# A minibinder against the endonuclease RuvC

The target was the bacterial crossover junction endodeoxyribonuclease RuvC.

Target sequence: MAYRQPGRTLGIDPGSQITGFGVLEKDGARISYIHSGFVRLTPSPSLSLRLKHLHQILQKVIEEYHPADLAVEKVFFAKNVQSALTLGHVRGVILLTAVESGLEVFEYSALEIKKAVTGYGHADKKQIQDMVKILLGIPSIQNQDVSDALAAGICHLNWFYPVKEKG

Starting binder sequence: SDEEELERLEKLNPEVVKLLLGVYRNNPPDDKKAQKKMAGYVDELAIIQEQINEVRRRIAAKQ

Predicted starting complex, target first:
Amino acid sequence: MAYRQPGRTLGIDPGSQITGFGVLEKDGARISYIHSGFVRLTPSPSLSLRLKHLHQILQKVIEEYHPADLAVEKVFFAKNVQSALTLGHVRGVILLTAVESGLEVFEYSALEIKKAVTGYGHADKKQIQDMVKILLGIPSIQNQDVSDALAAGICHLNWFYPVKEKG
Amino acid sequence: SDEEELERLEKLNPEVVKLLLGVYRNNPPDDKKAQKKMAGYVDELAIIQEQINEVRRRIAAKQ
Repeated sequence: MAYRQPGRTLGIDPGSQITGFGVLEKDGARISYIHSGFVRLTPSPSLSLRLKHLHQILQKVIEEYHPADLAVEKVFFAKNVQSALTLGHVRGVILLTAVESGLEVFEYSALEIKKAVTGYGHADKKQIQDMVKILLGIPSIQNQDVSDALAAGICHLNWFYPVKEKG
Repeated sequence: SDEEELERLEKLNPEVVKLLLGVYRNNPPDDKKAQKKMAGYVDELAIIQEQINEVRRRIAAKQ
């Protein structure tokens, strides 16, 4: 049985071209940054090879950092059928990789994620990026996809692992 | 009511975020005084979030 670190989560921002990920851990009331990165899926020559690449990268991240669960944004709407199908394939690989590795999967709406990070459901991308950097104490983020993945992780850790007062 | 308290807390949260972002954007990243002020706001946000979670649990328990 693979070891899992309690209170550590893998945040994912699924994307048909770039998928972002971040590993975060809640220790008491504070959320700590562990690792982040992204997987570029284009211009790979085939969908199946792109999905294999994503699977392999996520497997390595899980084996190295031992998250206990995974947080991902709910699919709400897609621009068109082709985009929806491509994202469906990407999400399928992410979910399979997580379950195969023993991770529990949690989904959050865009509204929930934005509220958790900024207190405001209509926050713009710059506000989200700034708050992610501040909350995690990091000077920079690789790109928007990584920022969104970290935001999903923050949302999950704040929602699922509240700090309880001693009674 | 728990619903009124949740609304109050959810309105308070973005106000603290505004103060925090103001300090962040108006000071050099290595300013120690600004860093301490920001840490205080981060602590306040953690407290507000815990209060929100507690109220949500009470509302959910009534359903």

All structures and effects described here came from computation, not from experiment.

## 1. Lys36Ala

Introduced into the starting binder, Lys36Ala was predicted to be neutral for binding. Neither side chain at this position in helix 2 made lasting contact with the target. The starting design remained the template, the sequence to which each change was applied.

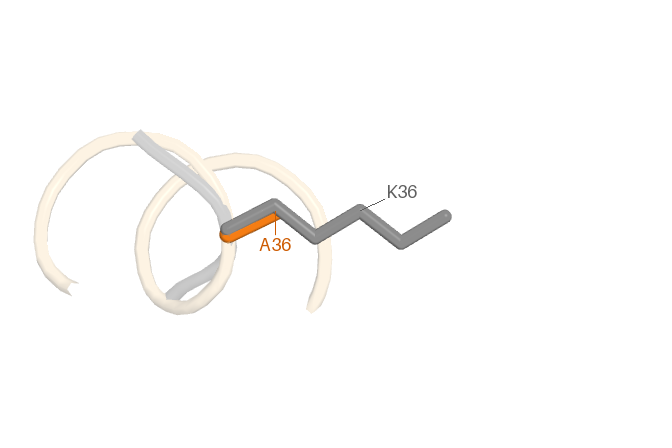
Lys36Ala, with the old side chain in gray and the new in orange; target residues, blue in these close-ups, are too distant to appear. Each close-up shows one of several predicted models, with close polar atoms joined by dashes; the text counts only contacts that most of the models share.

## 2. Glu10Lys

Swapping in Glu10Lys was expected to leave a far weaker binder, and no reliable complex emerged. Glu10, in helix 1, had grazed the target's Lys115 and Gly119. Reversing its charge may have set up repulsion with Lys115. The change was discarded.

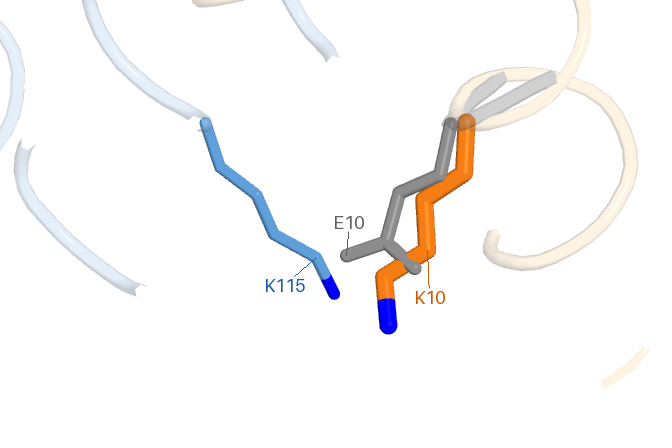
Glu10Lys laid onto the template's pose, beside target Lys115.

## 3. Val17Ala, Arg25Glu and Ala46Ile

Together, Val17Ala, Arg25Glu and Ala46Ile signalled a predicted loss of affinity. In helix 1, Val17 had rested against the target's Thr118 and Met131, whereas alanine reached only Thr118. Arg25 had formed a salt bridge with target Asp130, albeit near the positive Lys126; glutamate instead brought a like charge to Asp130. In helix 2, Ile46 built a marginal contact with target Ala29 into packing against Ala29 and Arg30. The helix 1 losses probably outweighed that gain, and the template was unchanged.

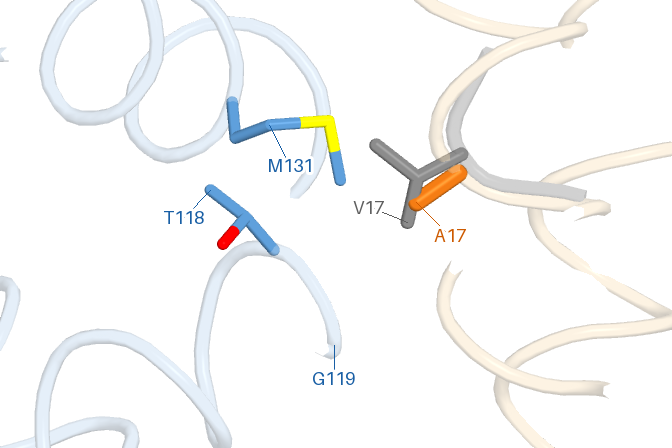
Val17Ala with target Thr118, Gly119 and Met131.

## 4. Glu10Asp, Leu20Lys and Glu50Lys

Introduced together, Glu10Asp, Leu20Lys and Glu50Lys were a severe setback for predicted binding, yielding no trustworthy pose. Aspartate kept the charge at position 10 but shortened its reach. Lys20 put a charge where leucine had met the target's nonpolar Met131 and Ile134. Glu50, in helix 2, had lain against target Pro162 and Val163 and hydrogen-bonded to the Val163 backbone. Any of the three could have contributed, and none was kept.

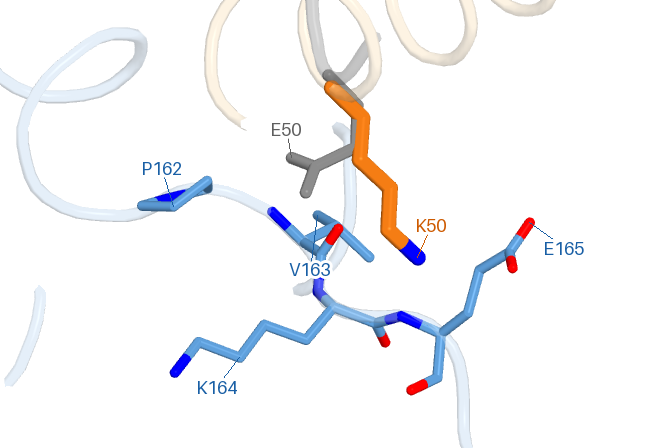
Glu50Lys laid onto the template's pose, near target Pro162, Val163, Lys164 and Glu165.

## 5. Glu10Asp, Val42Pro and Arg56Gln

Swapping in Glu10Asp, Val42Pro and Arg56Gln gave a much weaker binder by prediction, again without a dependable pose. In helix 2, Val42 had contacted target Leu135, and Arg56 had leaned on target Trp159. Proline lacks the backbone hydrogen-bond donor that a helix needs, making it a plausible cause, though the shortened residues 10 and 56 could not be cleared. The template stood.

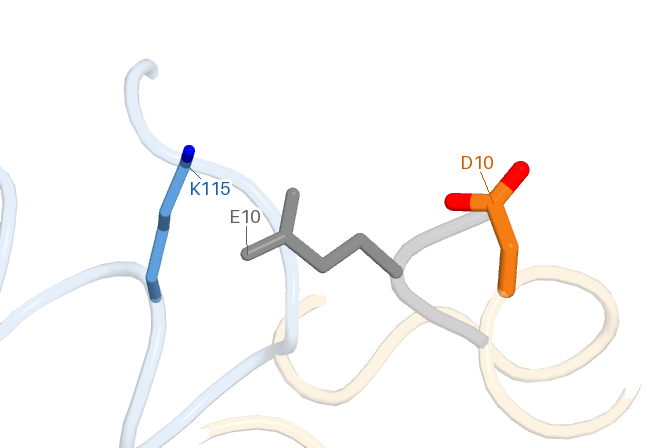
Glu10Asp laid onto the template's pose, beside target Lys115.

## 6. Asn27Ser

Asn27Ser registered as making essentially no difference to computed affinity. This loop position had no persistent target contact with either small polar residue, and the template kept its asparagine.

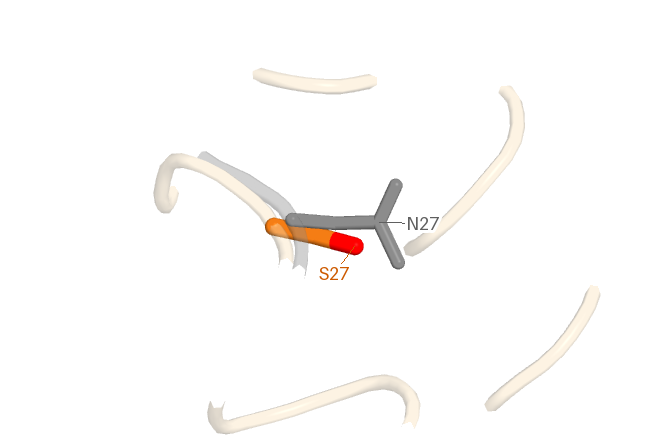
Asn27Ser, with no target residue near enough to draw.

## 7. Asn13Lys, Pro14Arg and Gln49Ser

Introduced as a group, Asn13Lys, Pro14Arg and Gln49Ser were a major setback for modelled binding. Asn13 and Pro14, in helix 1, had sat against the target's loop residue Gly119, while Gln49, in helix 2, had met target Asn158. The binder moved to a different pose in which none of the replacements held a contact. Long cationic side chains may have suited the close approach to Gly119 poorly, but their effect was not isolated. The set was dropped.

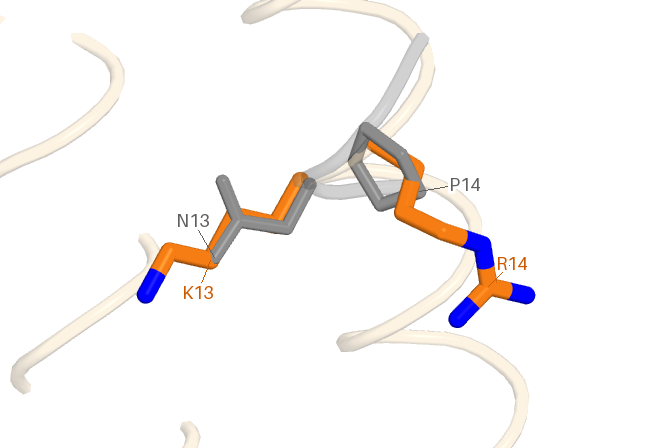
Pro14Arg and Asn13Lys, with the old binder laid onto the new pose and no target residue close enough to draw.

## 8. Tyr24Trp, Val42Asp and Gln49Asn

Swapping in Tyr24Trp, Val42Asp and Gln49Asn was predicted to weaken binding greatly, and no credible pose was found. Tyr24, in helix 1, had fitted against target Asp130 and Ile134 and hydrogen-bonded to Lys133; tryptophan is bulkier and has no hydroxyl. Asp42 introduced a charge where valine had faced the nonpolar Leu135, and Asn49 offered less reach toward Asn158. These possible costs could not be separated, and the template was retained.

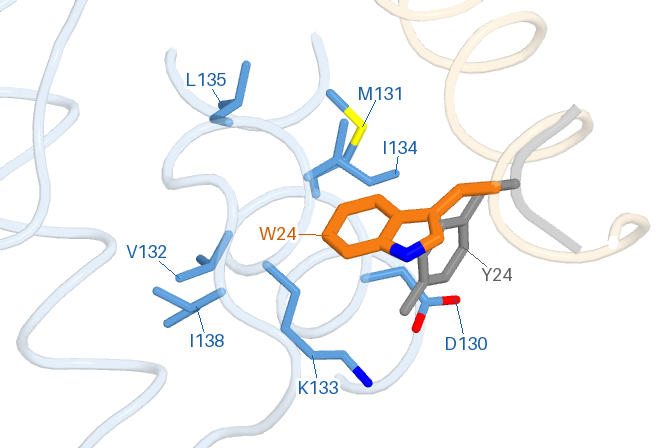
Tyr24Trp laid onto the template's pose, near target Asp130, Lys133 and Ile134.

## 9. Asn13Phe

Asn13Phe signalled a predicted gain in affinity. Asparagine had contacted only the target's Gly119, whereas phenylalanine covered Thr118 as well. A flat ring can lie closely over the backbone that a glycine leaves exposed, which probably explained the gain, even though binder Arg56 lost its contact with target Trp159. This variant became the template.

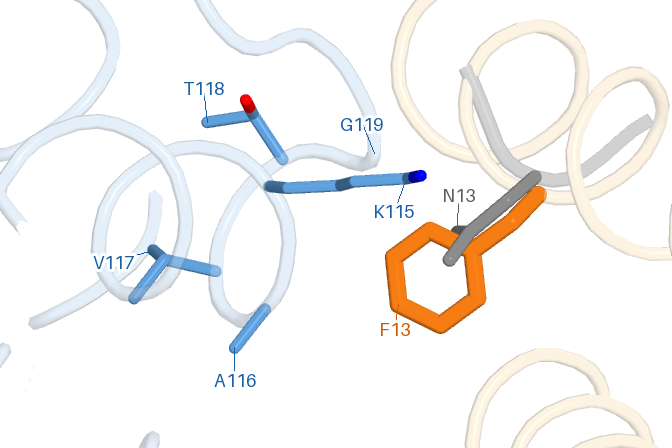
Asn13Phe beside the target segment from Lys115 to Gly119.

## 10. Glu10Leu, Val17Ile and Arg57Ala

Introduced into the new template, Glu10Leu, Val17Ile and Arg57Ala were a large setback for predicted binding. Glu10 had formed a salt bridge with target Lys115 in this template, and leucine made no lasting contact there. Ile17 still met Thr118 and Met131, but binder Phe13 lost Thr118, perhaps displaced by its larger neighbour. Position 57, in helix 2, stayed off the interface. Contacts gained by binder Ala46 with target Ala29 and by Arg56 with Trp159 evidently did not compensate, and the changes were set aside.

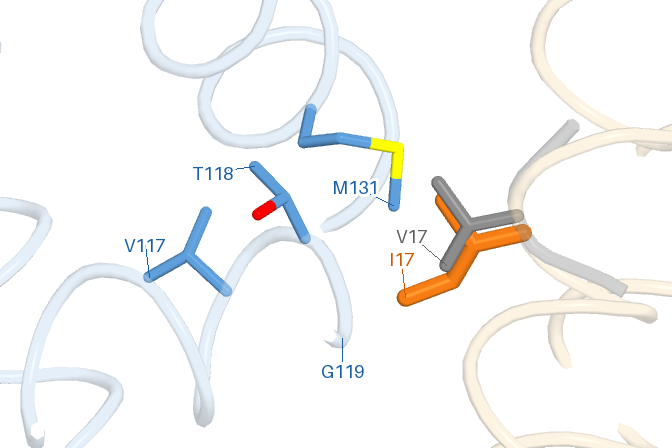
Val17Ile with target Val117, Thr118, Gly119 and Met131.

## 11. Leu21Tyr

Swapping in Leu21Tyr was expected to leave a weaker binder. Leu21, in helix 1, had nestled against target Met131. Tyrosine instead lay against Gln127 and Asp130 and hydrogen-bonded to the latter, while binder Tyr24 switched its hydrogen bond from Lys133 to Asp130. The new polar contacts apparently failed to repay the lost nonpolar packing and the bond to Lys133. Leucine stayed.

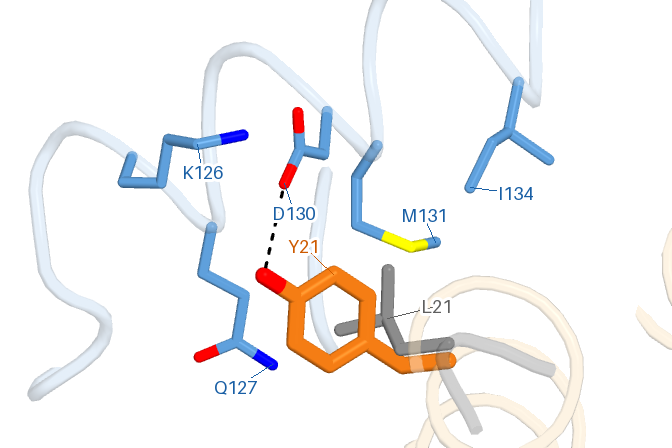
Leu21Tyr with target Gln127, Asp130 and Met131.

## 12. Gln49His

Gln49His left computed affinity about where it was. Histidine preserved the contact with target Asn158 and added Ala116, while binder Val42 settled against Leu135. A polar residue of similar reach thus seemed tolerated, but the extra contacts brought no clear benefit and the template kept glutamine.

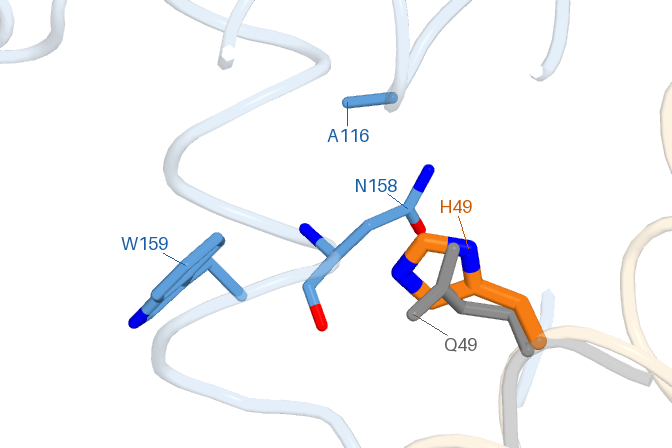
Gln49His with target Ala116, Asn158 and Trp159.

## 13. Leu19Ala, Leu20Ala and Arg25Tyr

Introduced together, Leu19Ala, Leu20Ala and Arg25Tyr were an improvement for predicted binding. Position 19, in helix 1, remained off the interface. Ala20 gave up leucine's packing against target Met131 and Ile134, only brushing the latter. Arg25 had by now been at the fringe of target Asp130, whereas Tyr25 both lay against it and hydrogen-bonded to it.

In helix 2, Val42 gained contacts with target Ile134 and Leu135, and Ala46 with Ala29. The tyrosine may have anchored helix 1 while the smaller residues let helix 2 settle closer, but no single change could be credited. All three entered the template.

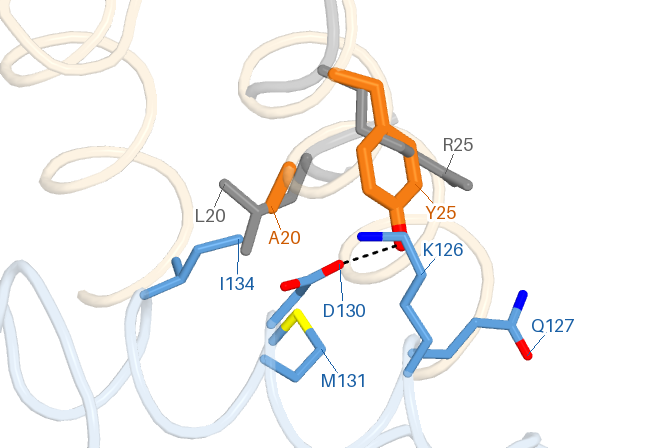
Arg25Tyr and Leu20Ala with target Asp130, Met131 and Ile134.

## 14. Tyr25Trp

Swapping in Tyr25Trp left a weaker binder by prediction. The hydrogen bond and packing with target Asp130 disappeared, and tryptophan met Met131 in an altered pose. This suggested that tyrosine's size and hydroxyl mattered more than aromatic character alone. Tyr25 was kept.

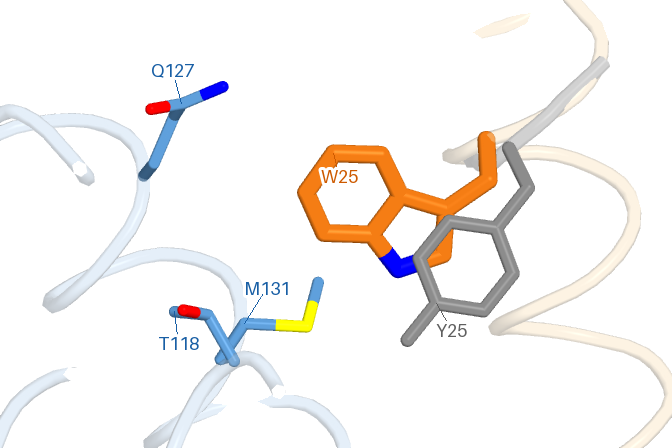
Tyr25Trp, with the old binder laid onto the new pose, near target Thr118, Gln127 and Met131.

## 15. Val42Ala

Val42Ala registered as roughly neutral for modelled affinity. Valine had fitted against the target's Arg30, Ile134 and Leu135, which alanine only skimmed. New contacts from binder Ala20 to Ile134, Leu21 to Gln127 and Leu45 to Leu135 may have made up the difference. This tolerance suggested that lost valine packing alone did not explain steps 5 and 8. The template retained valine.

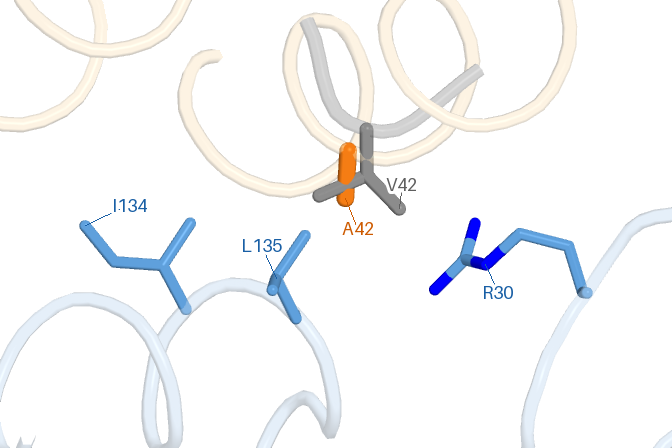
Val42Ala with target Arg30, Ile134 and Leu135.

## 16. Leu45Ile

Introduced into helix 2, Leu45Ile was a neutral change for predicted binding. Leucine had lightly touched target Met131 and Leu135, and isoleucine sat more firmly against Leu135. Binder Phe13 also gained target Ala116, and Arg56 gained Phe160. The contacts did not explain why no benefit followed, and the change was not adopted.

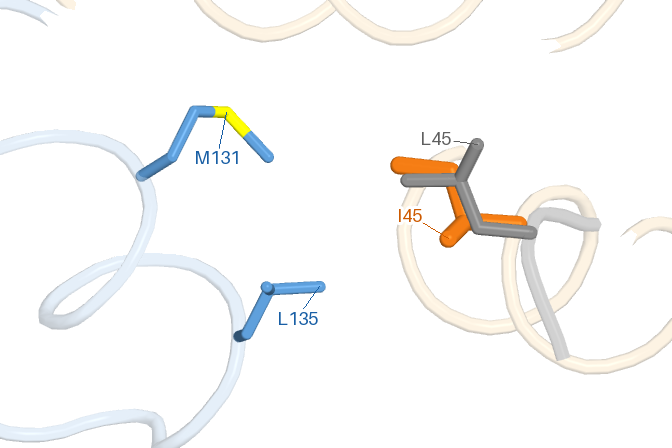
Leu45Ile with target Met131 and Leu135.

## 17. Gly40Ile

Swapping in Gly40Ile was expected to leave an equally good binder. Neither residue at this helix 2 position engaged the target, so the added bulk had no partner. The template was unchanged.

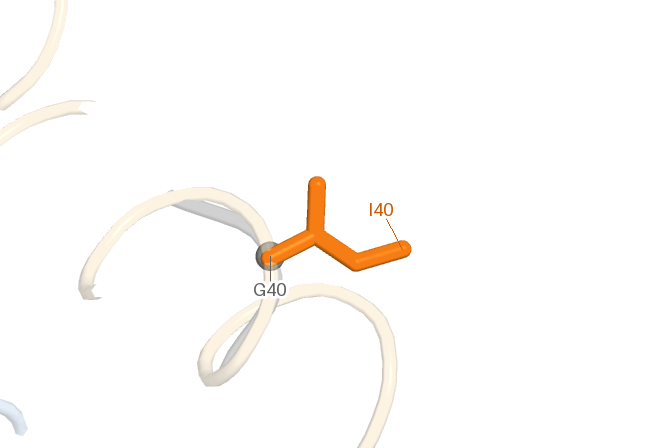
Gly40Ile, with no target residue near enough to draw.

## What the predictions favored

The best design was the template from step 13, carrying Asn13Phe, Leu19Ala, Leu20Ala and Arg25Tyr. Its interface was modelled with confidence, and its predicted binding was far better than that of the starting design.

Final binder sequence: SDEEELERLEKLFPEVVKAALGVYYNNPPDDKKAQKKMAGYVDELAIIQEQINEVRRRIAAKQ

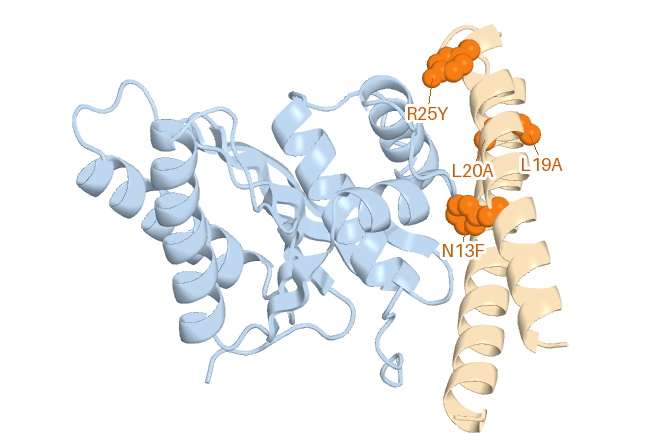
The final complex, with the target in pale blue, the binder in pale orange and the side chains that differ from the start as orange spheres.

On helix 1, the predictions favored an aromatic ring at position 13 over the target's Thr118 and Gly119, with Pro14 alongside. Aliphatic Val17 and Leu21 covered target Met131, and alanine sufficed at position 20. Tyr24 and Tyr25 combined packing with hydrogen bonds to target Lys133 and Asp130, respectively. Glutamate appeared preferable at position 10, near target Lys115, although only its change to lysine was tested alone.

On helix 2, nonpolar Met38 and Val42 met the target's Ile134–Leu135 patch, with alanine tolerated at position 42. Asp43 paired with target Arg30, and Ala46 touched Ala29. Polar Gln49 and Asn53 engaged target Asn158, the latter by a hydrogen bond to its backbone.

The predictions argued against lysine at position 10, tyrosine at 21 and tryptophan at 25. Less certainly, since the evidence came from combined changes, they disfavored charges at the nonpolar sites 20 and 42, cationic residues at 13 and 14, an acid facing Asp130 and proline within helix 2. Changes away from the interface, at positions 27, 36 and 40, offered no predicted gain.